Client: The target is an NlpE-like protein from Xanthomarina.

Target sequence: MKHLLLILFTTFNLSLFAQTEKPVGTYEKVFNANNGDVMTWTITLNPDGTFLYRFYRNFQNGIPPEENFYSKGRWRSQKHLVFFSTTENDLDDTHTMNFTNTRARINSKSPRDKSDRIIKTSIVFYDSEISEVKGLELFKETN

Starting binder sequence: DLEERLKNAKRYEFTRDGDTYYAYVDEDGELIFTYNKDTKEFYLYKDYSLEAIILMVKFVDSVELQ

Here is the predicted structure of the unmutated complex.
Amino acid sequence: MKHLLLILFTTFNLSLFAQTEKPVGTYEKVFNANNGDVMTWTITLNPDGTFLYRFYRNFQNGIPPEENFYSKGRWRSQKHLVFFSTTENDLDDTHTMNFTNTRARINSKSPRDKSDRIIKTSIVFYDSEISEVKGLELFKETN
Amino acid sequence: DLEERLKNAKRYEFTRDGDTYYAYVDEDGELIFTYNKDTKEFYLYKDYSLEAIILMVKFVDSVELQ
């Protein structure tokens, strides 16, 4: 009886821990225009609590035409909410954007939703001091 | 000003070669942009600034969440 209860308790805890891994992954949005202009937004949420954000653009009339803008730092989650921070140690010549006070929500299909409706997991930045990030929705890559 | 034009824009849906398109037209009847819903490609009819393009992307995201 003690060993069975320990196994059940351990199994239950593993199930709870697995649900807290839901935000982990890579999320992307692509803009393509008929004139050949391209933009790509990517954010990766790592299991160790770090993140990498990339904004790529290739504008036909740009000088230079291709540019990358990066941010890195830490993320934490509470339920479906994700909170970002960038410290001075996260800033360098390549990673110039500060994600402190950026807040997002993870949108996904409810486990209780039994419909055939396809809902792709996404991250929506509902608040940010970075104007181009605020209101942005990125969709989780499937592999 | 683009934000107000988009807020008050009318959406026209049409099909071409099996794809669904949304054309967004402002209150003055001027076309702002067209969006291919199947390929997610934007059709721009003039040069827009980076800020304007980002606004268009966010606009499409907001209407697709409905």

Consultant: All structures and outcomes here are computed by a structural model, so they are plausible but unverified by measurement.

Client: What does K58->E do? This lysine in the binder's second helix touches target E132 and hydrogen-bonds to the backbone of S131, E132 and K134.

Consultant: Predicted affinity falls sharply, and the model finds no reliable binding mode. Lysine can donate hydrogen bonds to backbone carbonyls, whereas glutamate cannot and is probably repelled by E132.

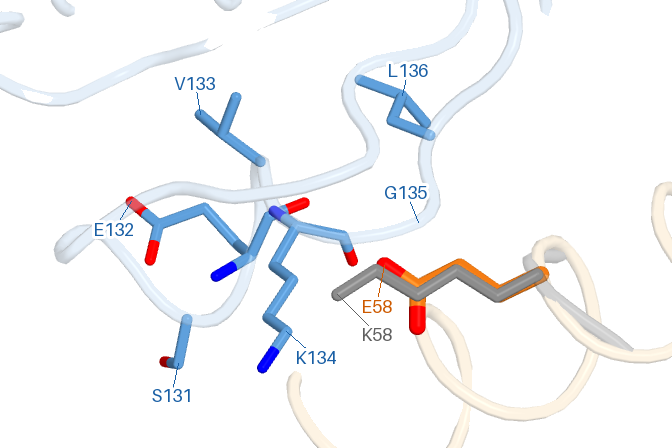
K58->E overlaid on the earlier pose near target S131, E132 and K134, with the old side chain gray, the new one orange and target residues blue. Dashes in these pictures mark polar contacts in a single prediction; a bond that most other predictions lack is treated as absent in the text.

Client: How about Y43->I with V57->K? Binder Y43, on the fourth strand, contacts target N34, while V57, on the second helix, rests against F31 and W41.

Consultant: The pair is predicted to impair binding severely, leaving the binder's placement uncertain. Burying a charge against aromatic rings may be costly, though either replacement could contribute.

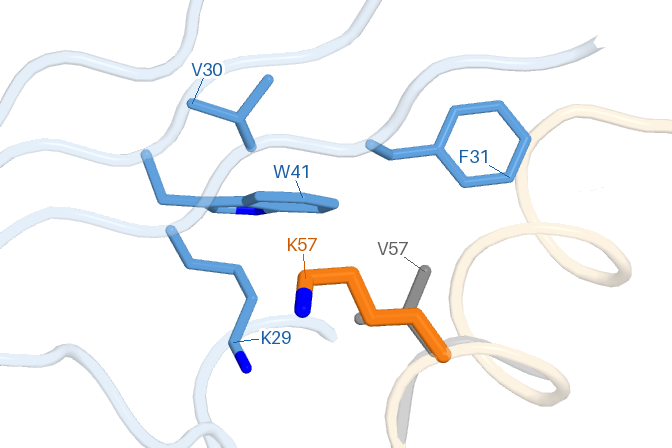
V57->K overlaid on the earlier pose beside target K29, F31 and W41.

Client: And K40->L with E41->A, on the fourth strand? K40 only grazes target N32, and E41 lies against N32 and A33.

Consultant: This mutant underperforms in silico and has no dependable pose. Removing these charged side chains might disturb the strand that pairs with the target, but their effects cannot be separated.

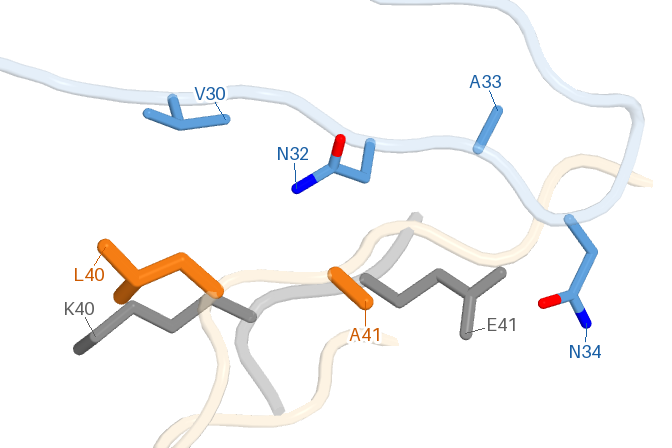
E41->A and K40->L near target N32, A33 and N34.

Client: What about L44->F with L50->R? Binder L44, in a loop, touches target A33 and makes a backbone hydrogen bond to N34. L50, in the second helix, meets target M39, F55, R57 and F59.

Consultant: Predicted affinity is lower, and the docking is unresolved. The new arginine would face the target's R57, so repulsion is plausible, although the bulkier phenylalanine may also matter.

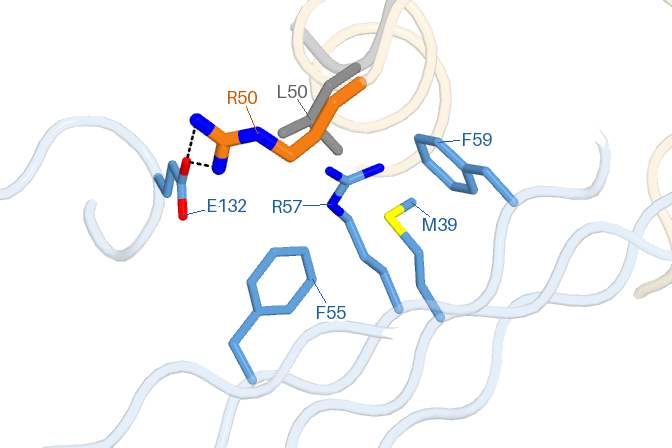
L50->R beside target M39, F55, R57 and F59.

Client: What happens with D61->Y? This aspartate in the second helix forms a salt bridge with target K29, but also touches the similarly charged E137.

Consultant: It is predicted to diminish binding greatly, with no trustworthy placement. Losing the bridge and adding a large ring probably outweigh any relief from repulsion.

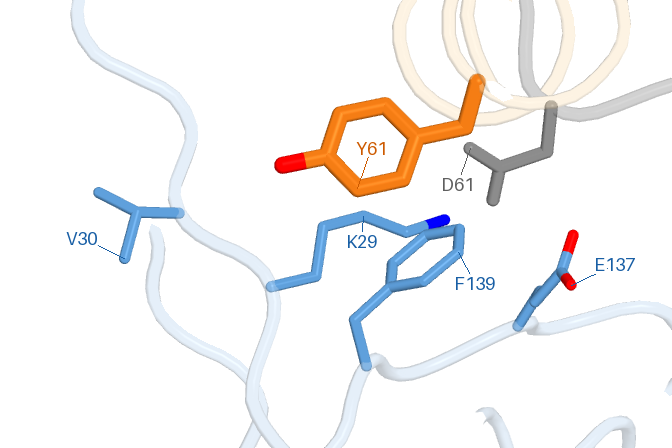
D61->Y near target K29 and E137.

Client: And F42->M? The binder's phenylalanine sits against target F31 and A33, while its backbone pairs with that of N32 and N34.

Consultant: Predicted affinity falls, and the model cannot settle on a complex. A flexible methionine may support the strand pairing less well than a broad, rigid ring.

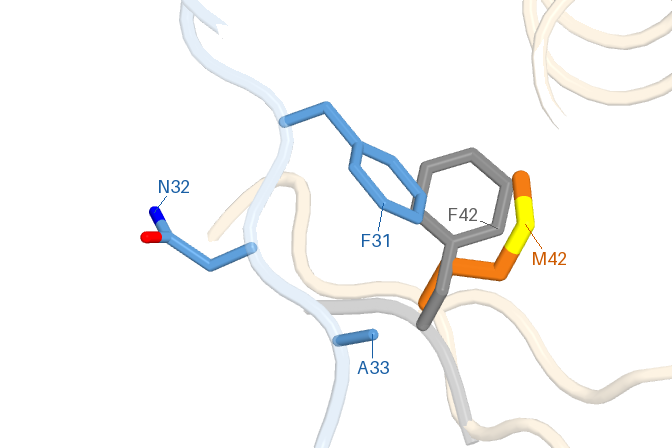
F42->M beside target F31, N32 and A33.

Client: Suppose E41->N accompanies K58->E. Binder E41 contacts target N32 and A33, and K58 bonds to the backbone around E132.

Consultant: The mutant underperforms badly in silico, without a credible pose. K58->E alone already has a large effect, so this says little about asparagine at 41.

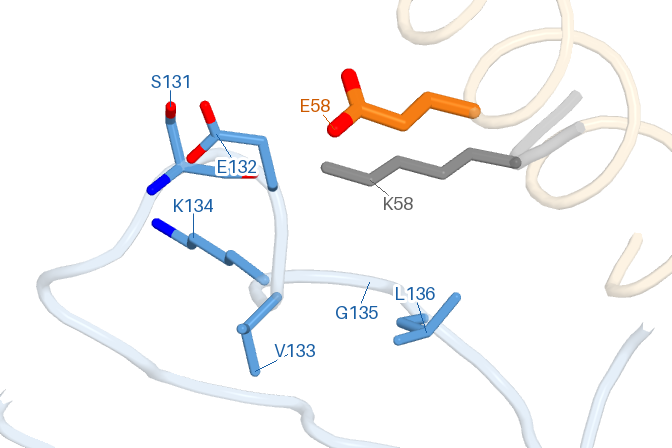
K58->E near target S131, E132 and K134.

Client: What does L50->E do, where the binder's leucine meets target M39, F55, R57 and F59?

Consultant: Predicted affinity rises, and this mutant becomes the running best. Glutamate keeps those contacts and adds a salt bridge to target R57, despite the like charge of E132 nearby. Its carbon stem may suit the hydrophobic neighbors while its tip suits the arginine, though that does not prove the charge essential.

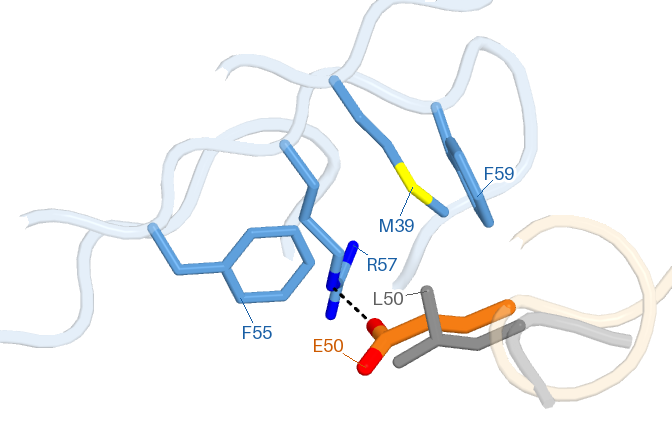
L50->E among target M39, F55, R57 and F59.

Client: With E50 carried forward, how does Y43->R with K58->M fare? Binder Y43 touches target N34. K58 retains its backbone bonds and now lies against G135.

Consultant: Predicted affinity is much lower than for the running best, and the binding mode is unclear. Methionine has roughly lysine's reach but lacks its hydrogen-bonding tip, a likely liability. The arginine could share responsibility.

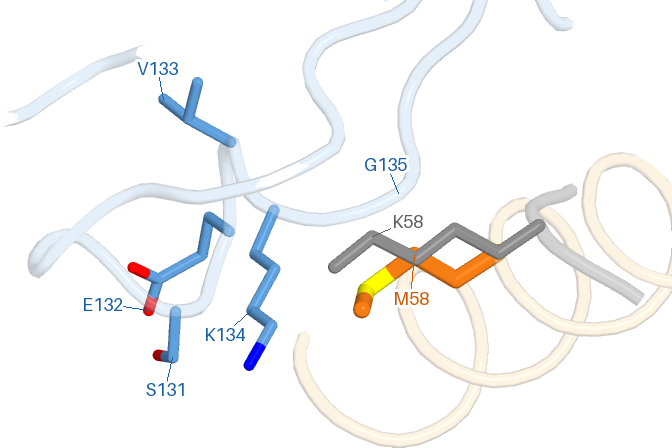
K58->M beside target S131, E132, K134 and G135.

Client: And K58->L alone, replacing the lysine that bonds to the target backbone at S131, E132 and K134?

Consultant: That is predicted to impair binding. Leucine touches target L136 but makes none of those bonds. Elsewhere, binder D61 gains a hydrogen bond to the backbone of E137, and V57 loses its contact with K29. Hydrophobic contact apparently cannot substitute for the lysine's amino group.

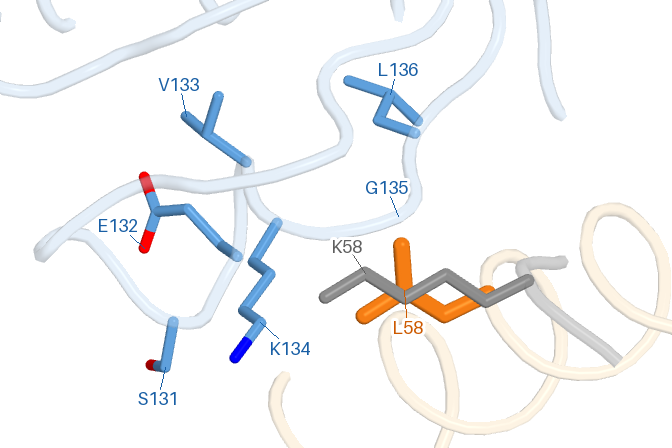
K58->L near target S131, E132, K134 and L136.

Client: What about Y43->T with E50->L? Binder Y43 contacts target N34, and E50 bridges to R57 amid M39, F55 and F59.

Consultant: This mutant underperforms the running best in silico. Threonine still touches N34, while leucine keeps the hydrophobic contacts but loses R57. Undoing the earlier gain at 50 is a likely cause, though the threonine's part is unknown.

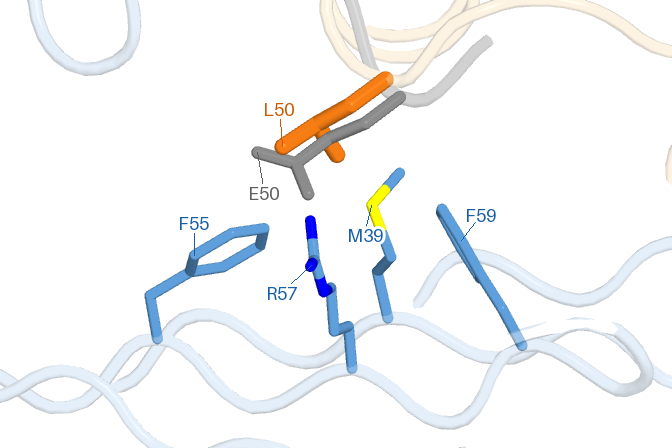
E50->L beside target M39, F55, R57 and F59.

Client: How does F42->W compare? The binder's phenylalanine covers target F31 and A33 and pairs with the backbone of N32 and N34.

Consultant: Predicted affinity is essentially unchanged, so F42 stays. Tryptophan preserves the same contacts and backbone bonds. Together with the methionine result, this suggests that an aromatic ring matters here and extra size adds little.

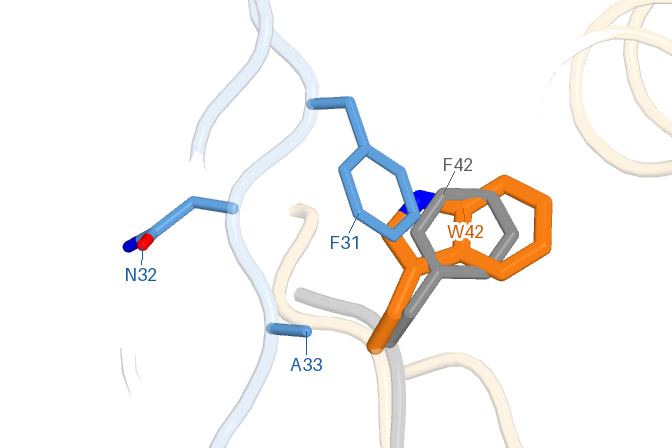
F42->W beside target F31, N32 and A33.

Client: And E41->R with V57->A? In the running best, E41 only brushes target N32, A33 and N34, while V57 nestles against K29, F31 and W41.

Consultant: These replacements are predicted to diminish binding markedly, and no convincing arrangement emerges. Alanine may leave a gap over the aromatic patch, but the charge reversal at 41 could also hurt.

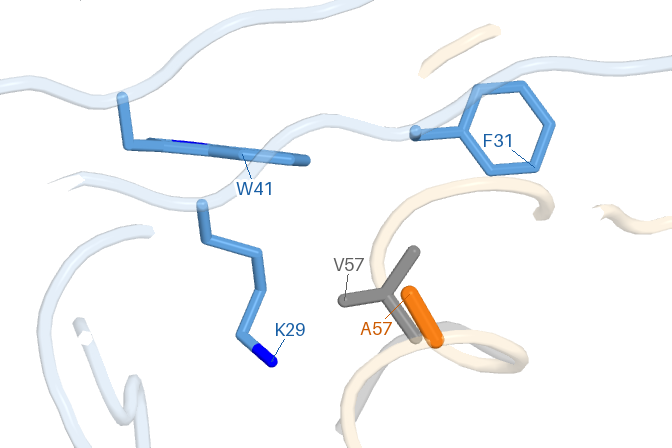
V57->A overlaid on the earlier pose near target K29, F31 and W41.

Client: What comes of Y43->T with I53->Y? Binder Y43 touches target N34, and I53, in the second helix, contacts F31, M39 and F59.

Consultant: The pair is predicted to boost binding substantially and becomes the running best. Threonine maintains the N34 contact. The new tyrosine keeps isoleucine's partners, reaches target D37 and hydrogen-bonds to N35 and D37, while binder E50 loses touch with M39. A ring with a polar tip seems well matched to this hydrophobic patch with a polar rim, although neither replacement is tested alone.

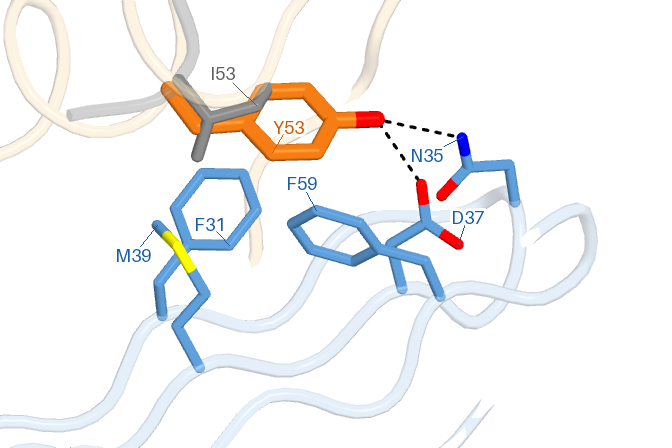
I53->Y among target F31, N35, D37, M39 and F59.

Client: Keeping T43, E50 and Y53, what does D47->A do? This binder loop residue has no lasting contact with the target.

Consultant: Predicted affinity drops steeply, and the pose becomes uncertain. Interface contacts do not explain this. The aspartate might help shape the loop leading into the second helix.

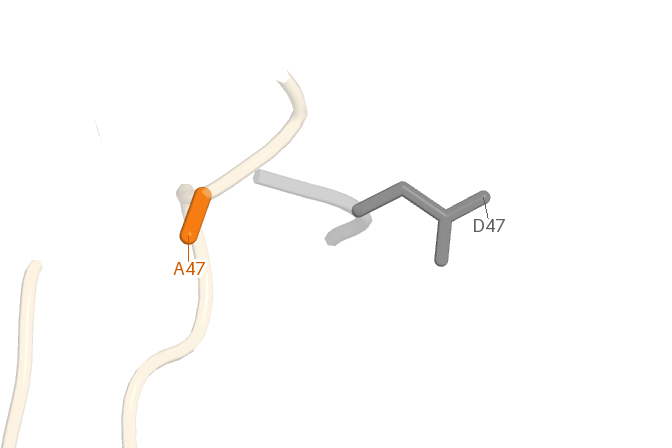
D47->A overlaid on the earlier pose, with no target residue close enough to draw.

Client: What about Y22->S in the binder's second strand with A52->L in its second helix? Neither original residue touches the target consistently.

Consultant: Predicted affinity is far lower. The new residues also stay off the target, and binder T43 loses its N34 contact. Removing a ring and enlarging an alanine could upset the binder's internal packing, but the contacts alone offer little explanation.

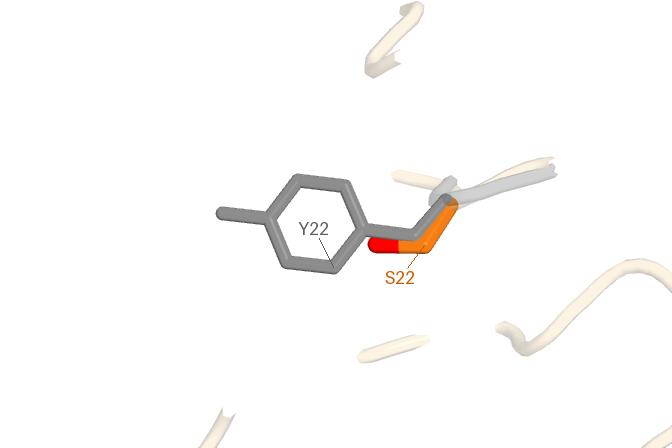
Y22->S with the old binder overlaid on the new pose and no target residue close enough to draw.

Client: And K40->G, at the binder lysine that just skims target N32?

Consultant: It is predicted to impair binding heavily. Glycine makes no steady target contact, and the binder shifts position. So faint a lost contact hardly accounts for this; glycine's flexibility may instead loosen the fourth strand.

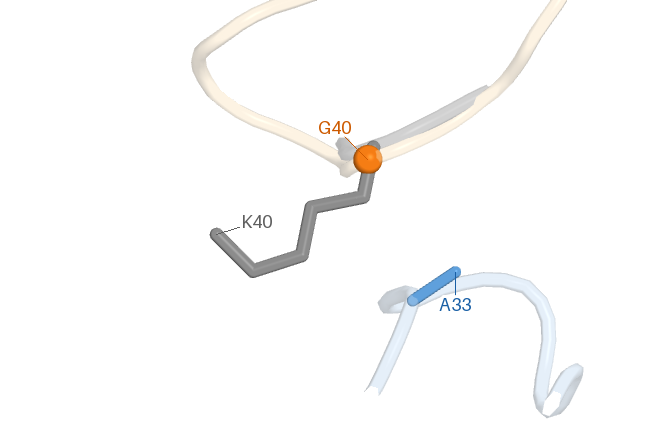
K40->G near target A33, with the old binder overlaid on the new pose.

Client: How does E50->L with Y53->M fare? Binder E50 contacts target F55 and F59 and bridges to R57. Y53 touches F31, D37, M39 and F59 and hydrogen-bonds to N35 and D37.

Consultant: Predicted affinity falls. Leucine retains glutamate's neighbors without the salt bridge, and methionine reaches only F31 and F59, forming no hydrogen bonds. This fits a useful role for tyrosine, though both replacements may contribute.

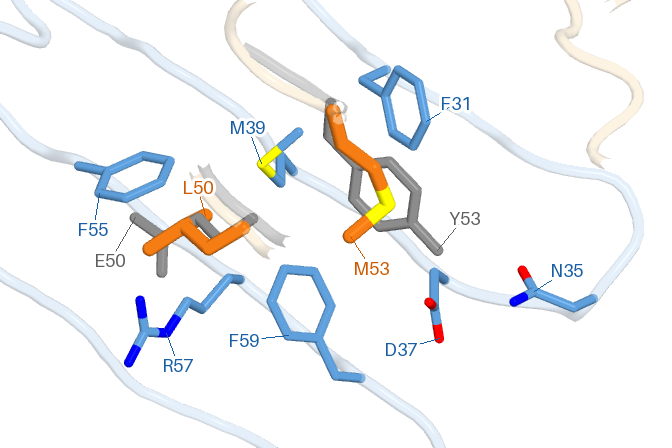
Y53->M and E50->L near target F31, N35, D37, M39, R57 and F59.

Client: And E50->M alone, where the binder's glutamate meets target F55 and F59 and pairs with R57?

Consultant: The mutant is about level with the running best in silico, so E50 stays. Methionine touches the same residues without a salt bridge. The charge therefore seems dispensable here, and a long, flexible side chain may be what these two have in common over leucine.

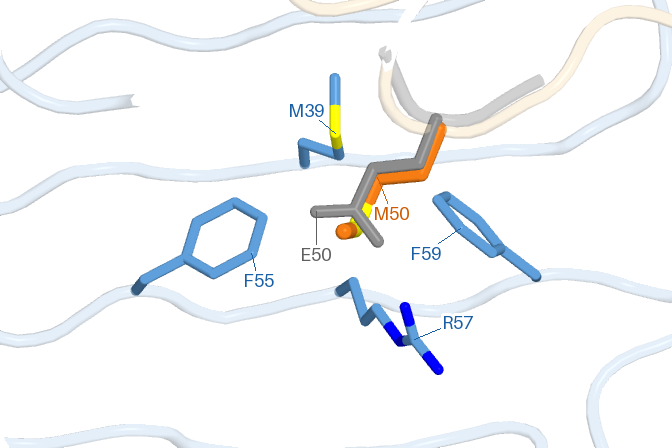
E50->M beside target M39, F55, R57 and F59.

Client: Which design is best overall?

Consultant: The one carrying Y43->T, L50->E and I53->Y. Its predicted affinity is much higher than the starting binder's, and its interface is modelled with confidence.

Final sequence: DLEERLKNAKRYEFTRDGDTYYAYVDEDGELIFTYNKDTKEFTLYKDYSEEAYILMVKFVDSVELQ

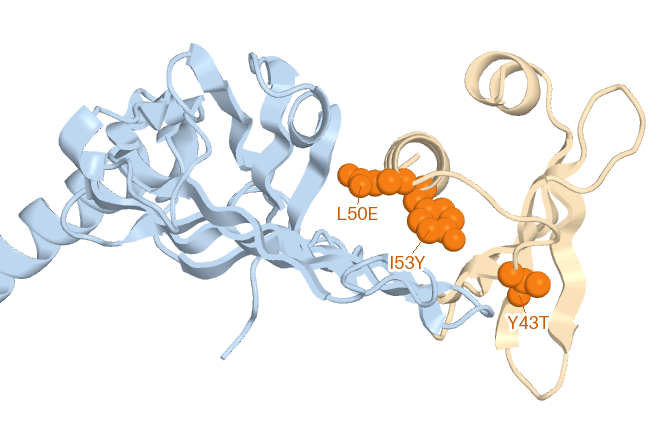
The final complex, with the target pale blue, the binder pale orange and side chains that differ from the start as orange spheres.

Client: What does this target want from a binder?

Consultant: The predictions favor a strand and a helix working together. The strand pairs with the target backbone at N32 and N34, with an aromatic residue at binder position 42, phenylalanine or tryptophan, over F31 and A33. Binder T43 and the adjoining L44 extend the contact along A33 and N34.

On the helix, the predictions favor glutamate or methionine at 50, beside target F55, R57 and F59. Tyrosine at 53, gained together with T43, covers the patch around F31 and M39 and hydrogen-bonds to N35 and D37. Valine at 57 fits against target F31 and W41, and I54, never varied, touches M39 and E132. Lysine at 58 binds the target backbone at S131, E132 and K134, and aspartate at 61 pairs with K29.

They disfavor acidic or hydrophobic residues at 58, tyrosine at 61 and methionine at 42. Arginine at 50 and lysine or alanine at 57 also look risky, though these appear only in paired replacements. Glycine at 40, alanine at 47 and the combination of S22 and L52 are all strongly disfavored, so binder positions with little or no target contact are not automatically free to change.